# Nanobody mutations at the interface with a MoaF-like protein

The target is a MoaF-like domain-containing protein from Bacteroidota.

Target sequence: MKKVIFIIMILTTIISCKNQNESKDELTEMEKGRPKETVSLSGKSFEYNYGDYVYEVNFKSETTLHWKCVKGNEKGREADETYSKQKLNNYTLFISWVEEDGLGVSQVINLKNNTVNTFLKIGKEIIPIAGTIHELQKLDE

Starting nanobody, numbered sequentially: QVQLVESGGGLVQAEGSLRLSCLVSGDSFNPIFMGWYRQAPGKQREFVARINGNGNIEYADSVRGRFTISKDNSKKTLYLQMGSLQPEDTAVYYCRLFDGRDYWGQGTQVTVSS

All structures and binding effects are model predictions, and experiments might show otherwise.

## CDR3 and the charged contacts

The first design carries D99S in CDR3, where binder D99 hydrogen-bonds to target N73 and, through its backbone, to target Y53. The resulting complex is likely about as tight as the starting one. S99 trades these bonds for one to target E74, a possibly even exchange. The starting nanobody remains the incumbent, the best design so far and the basis for the next.

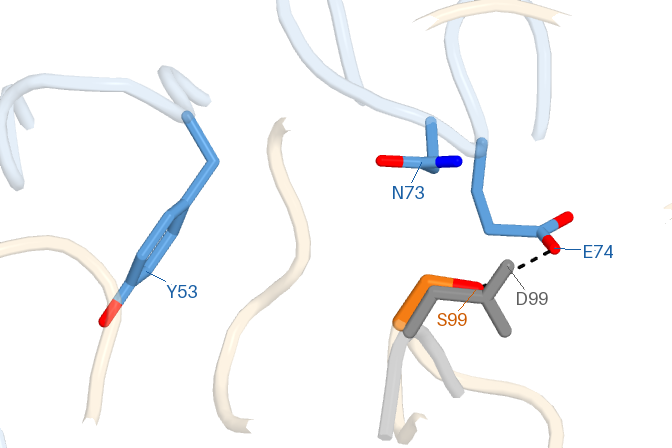
D99S beside target Y53, N73 and E74, with the old side chain gray, the new one orange and target residues blue. Throughout, dashed lines are the polar contacts of just the one model drawn; some don't hold up in repeat predictions, and the text doesn't count them.

S28E+G53R+R96I alters binder S28, which hydrogen-bonds to target N73; G53, which grazes target Y50, G51 and D52; and R96, which forms a salt bridge with target E125. Relative to the incumbent, it is predicted to strongly disfavor complex formation. No reliable bound arrangement emerges. Losing the salt bridge or crowding the glycine site could each be responsible.

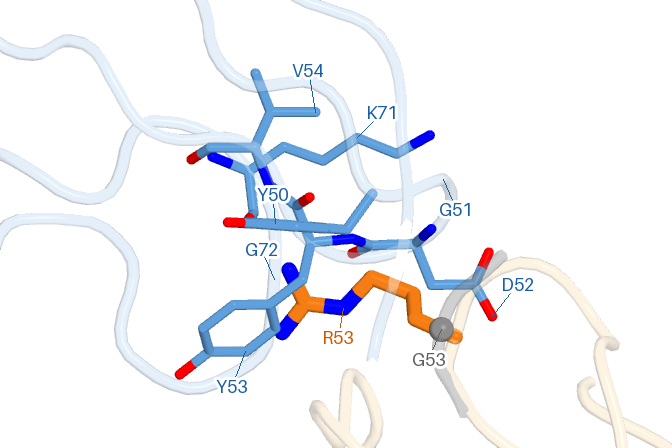
G53R laid onto the earlier design's pose, near target Y50 to V54, K71 and G72.

R101K replaces a binder arginine close to the likewise positive target R77. One would expect this variant to bind more tightly, and it becomes the incumbent. K101 is still a positive charge near R77, so the contacts do not explain the gain.

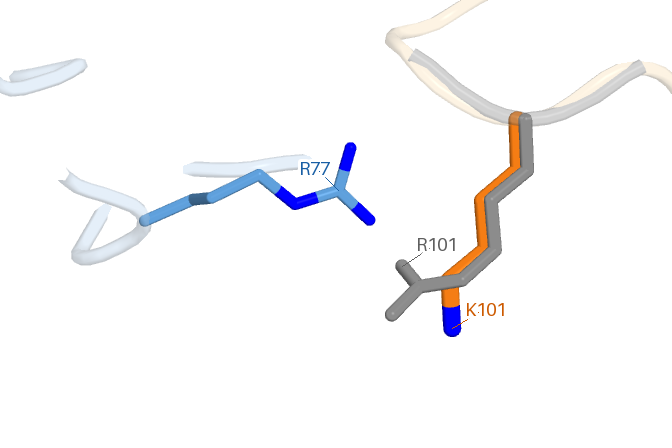
R101K beside target R77.

D99S is now applied alongside K101. Here binder D99 hydrogen-bonds to target N73 and lies against the similarly acidic target E74. Predicted binding is lower. S99 avoids the repulsion and bonds to E74 but loses N73, which may matter more in this background than in the starting one.

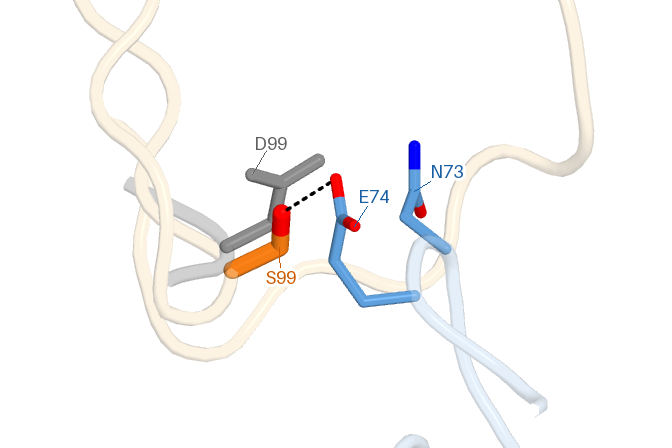
D99S beside target N73 and E74.

## CDR2 and the neighboring loops

In F29N+N52R+G100S, binder F29 initially grazes target N73, N52 rests on target I129, and G100 skims target R77 and D101. With these mutations, contact with the target should weaken greatly. The backbone of N29 bonds to target N73, R52 lies on target P128, and S100 meets target E74. Binder N30 switches hydrogen-bond partners, while binder N54 and K71 lose their links to target A130 and D52, respectively. This suggests a shifted interface, attributable to no single mutation.

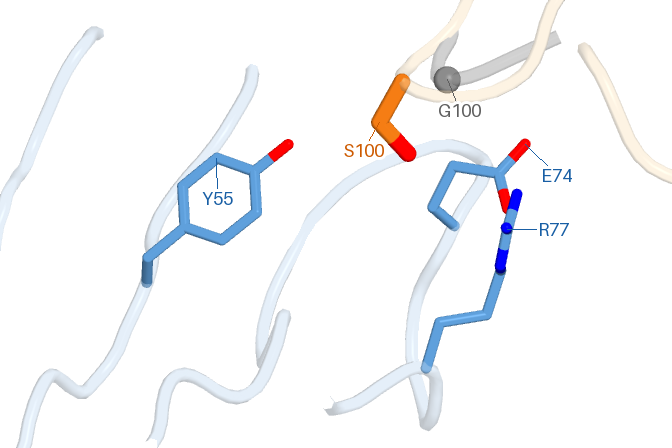
G100S with target Y55, E74 and R77.

R50K changes a binder arginine that pairs with target E125 and rests on target I127. In the model, it makes binding weaker. K50 instead bonds to the backbone of target I126, and binder N30, N54 and K71 each lose a polar link. Since the charge is conserved, arginine's reach and flat end group may be what helps seat the binder.

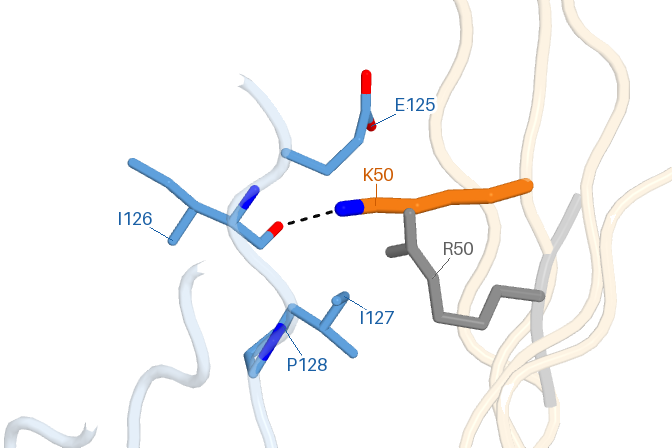
R50K with target E125, I126, I127 and P128.

N30Q+R50P+D99E replaces the same arginine, along with binder N30, which touches target D52 and G72, and D99; the latter two both bond to target N73. The complex is likely far looser than the incumbent's. The binder cannot be placed with confidence. Proline may distort the start of CDR2, and the longer side chains may fit poorly around N73.

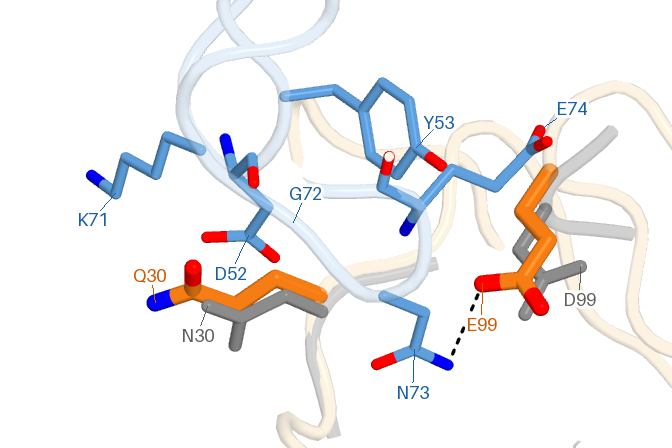
N30Q and D99E with target D52, Y53 and K71 to E74.

## Around target Y53 and the hydrophobic strands

P31S+M34I+D99S changes binder P31, in light contact with target Y53 and N73; M34, which has no persistent contact; and D99, beside target N73 and E74. Relative to the incumbent, the combination seems in the model to favor complex formation, and all three mutations are carried forward with R101K.

S99 rests on target Y53, bonds to it through the backbone and also bonds to target N73. S31 makes only light contact, and I34 no steady contact. Binder F98 gains target L120 and binder Y103 bonds to target E74, although binder R50 loses its salt bridge. Because D99S alone does not help, the CDR1 mutations probably contribute, perhaps by letting the loops settle differently.

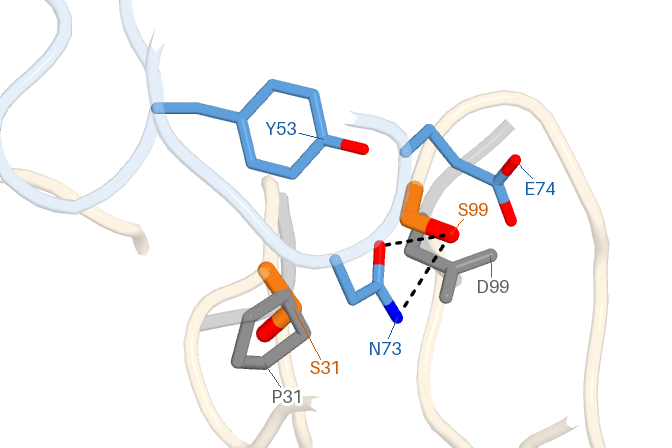
D99S and P31S with target Y53, N73 and E74.

F33M+L97F+Y103L alters binder F33, which covers target I122 and I127; L97, which grazes target N73; and Y103, the partner of target E74. One would expect this variant to bind much more weakly than the incumbent. M33 keeps only I127, F97 presses on N73, and the new leucine makes no steady contact. Bonds from binder N52 and G53 also disappear. Reduced hydrophobic cover and lost hydrogen bonds may both contribute.

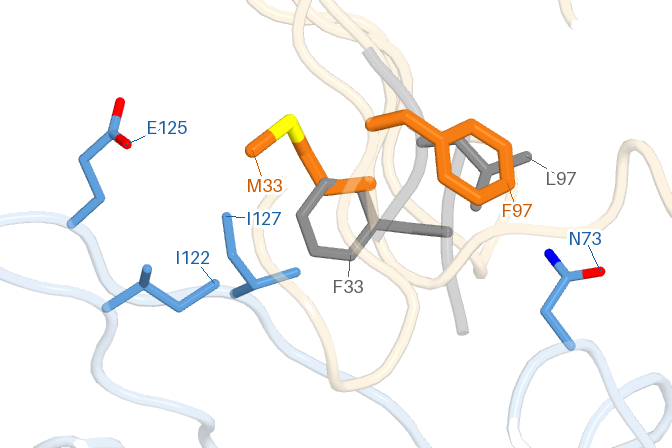
F33M and L97F with target N73, I122, E125 and I127.

N52Y replaces a binder asparagine that bonds to the backbone of target P128. Predicted binding is about steady, and the incumbent stays. Y52 lies across target I127, P128 and I129, and binder R50 regains its salt bridge with target E125. These gains plausibly just offset the lost hydrogen bond.

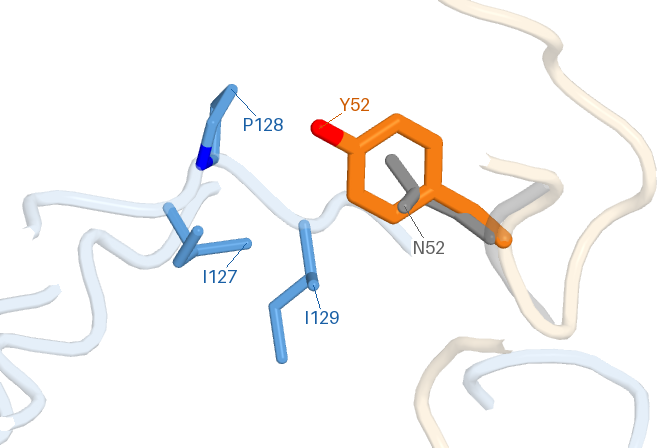
N52Y with target I127, P128 and I129.

L97F, now alone, enlarges a binder residue that only brushes target N73. With it, contact with the target should weaken. F97 sits against N73, but binder S99 loses its bond to that residue and binder F98 leaves target L120. The ring may push its CDR3 neighbors out of position.

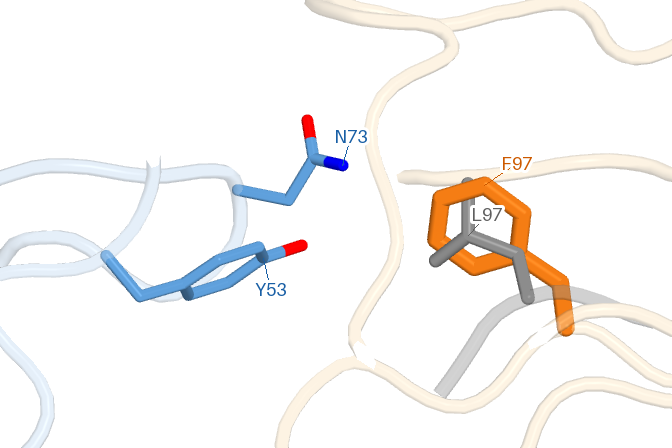
L97F beside target Y53 and N73.

## CDR1 and CDR3 at the target's loops

S31H changes a binder serine in glancing contact with target D52 and Y53. It makes computed binding much weaker. H31 touches the same residues just as lightly, but binder N30, G53 and N54 lose their backbone-to-backbone bonds with target N73, D52 and Y50, respectively. The larger ring may disturb this alignment, at a cost that new contacts from binder N30 and R50 do not repay.

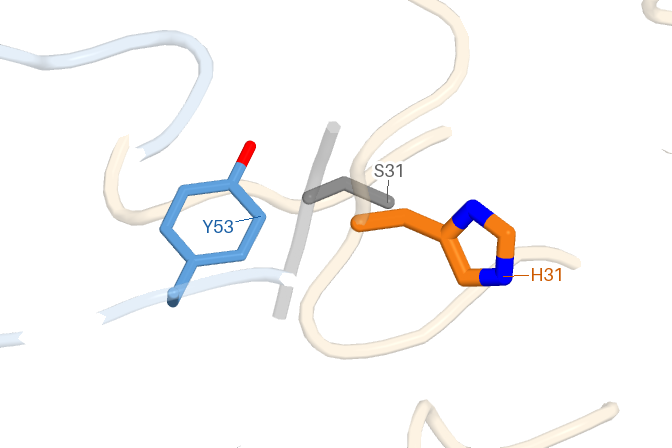
S31H beside target Y53.

F29L replaces a binder residue with no persistent target contact in the incumbent. The complex is likely tighter, and this design becomes the incumbent. L29 also makes no steady contact, but the backbone of neighboring N30 gains a bond to target N73 as binder S28 loses its packing there. The effect is probably indirect, through the shape of CDR1.

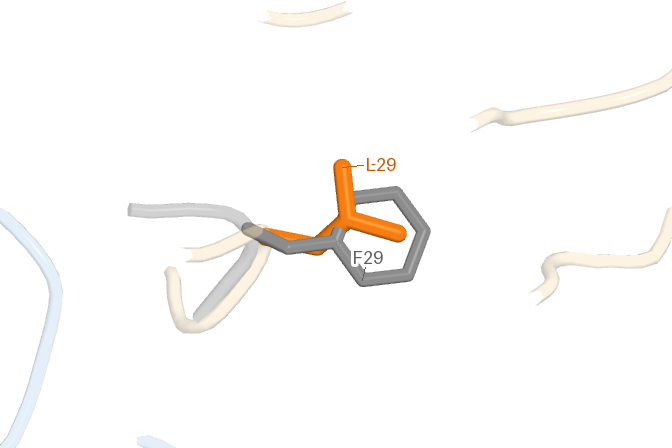
F29L, with no target residue close enough to be drawn.

S31A+N56S+S99D alters binder S31, which skims target D52, Y53 and N73; N56, which has no lasting contact; and S99, which bonds to target Y53 and N73 and touches target E74. Predicted binding is far lower. D99 loses those contacts and puts a negative charge near E74, while A31 only grazes Y53 and S56 stays unengaged. Repulsion is a plausible cause, though S99D is not tested alone.

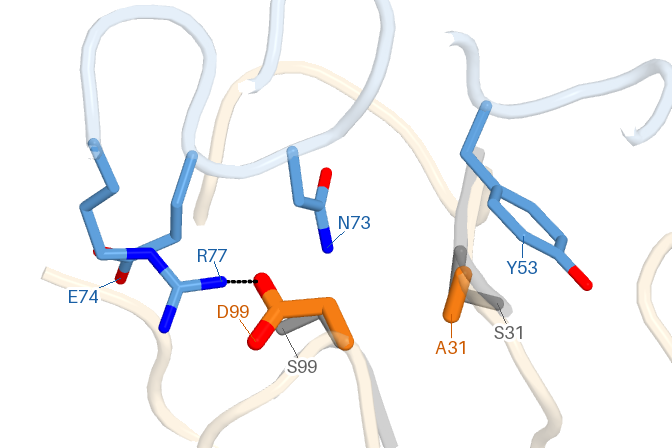
S99D and S31A with target Y53, N73, E74 and R77.

S31M+F98V+Y103K changes the lightly engaged binder S31; F98, which sits on target L103, L120 and I122; and Y103, which bonds to target E74. Relative to the incumbent, it is predicted to strongly disfavor complex formation. No dependable pose results. Valine may underfill the hydrophobic patch and methionine may crowd CDR1, but the three effects cannot be separated.

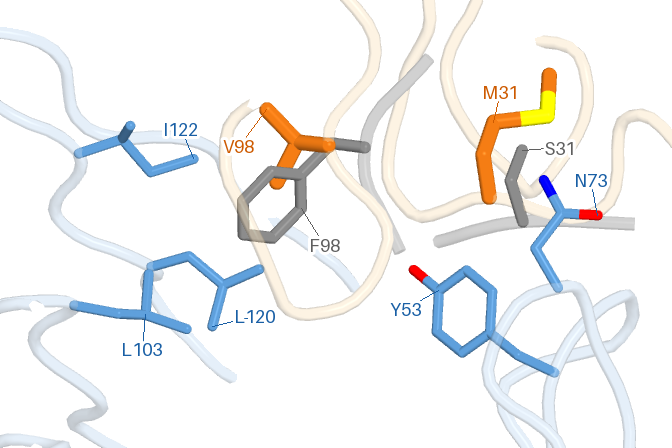
F98V and S31M with target Y53, N73, L103, L120 and I122.

## The whole interface

The best design is F29L+P31S+M34I+D99S+R101K. It has a confidently modelled interface and is predicted to bind far better than the starting nanobody.

Final sequence: QVQLVESGGGLVQAEGSLRLSCLVSGDSLNSIFIGWYRQAPGKQREFVARINGNGNIEYADSVRGRFTISKDNSKKTLYLQMGSLQPEDTAVYYCRLFSGKDYWGQGTQVTVSS

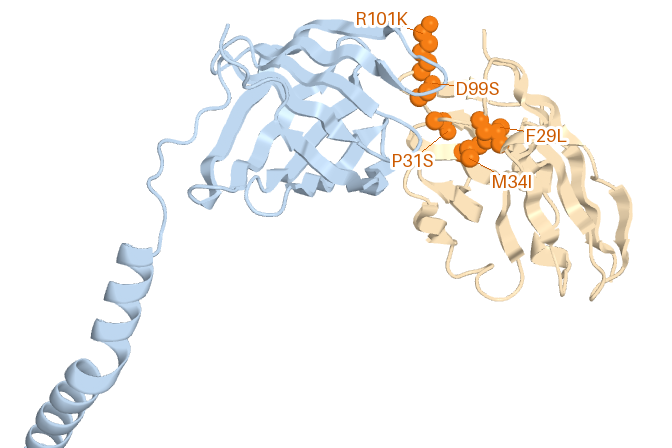
The final complex, with the target pale blue, the binder pale orange and side chains that differ from the start as orange spheres.

The predictions favor a binder that covers the target's hydrophobic strands with large nonpolar side chains: I32 on target Y53 and I129, F33 on target I122 and I127, and F98 on target L103, L120 and I122. Around these, binder R96 and Y37 engage target E125, and binder K71 pairs with target D52. Arginine is preferred to lysine at binder position 50, and the reverse holds at 101.

At the target's loops, the favored partners are mostly neutral hydrogen-bonding groups: the backbones of binder N30, G53 and N54, a tyrosine at 103, and a serine at 99 when S31 and I34 accompany it. Leucine is preferred to phenylalanine at binder position 29, despite making no steady contact. The predictions argue against histidine at 31 and phenylalanine at 97. Less certainly, since the evidence comes from combined mutations, they also argue against shrinking binder F33 or F98, enlarging G53, removing R96, or returning an acid to position 99 beside target E74.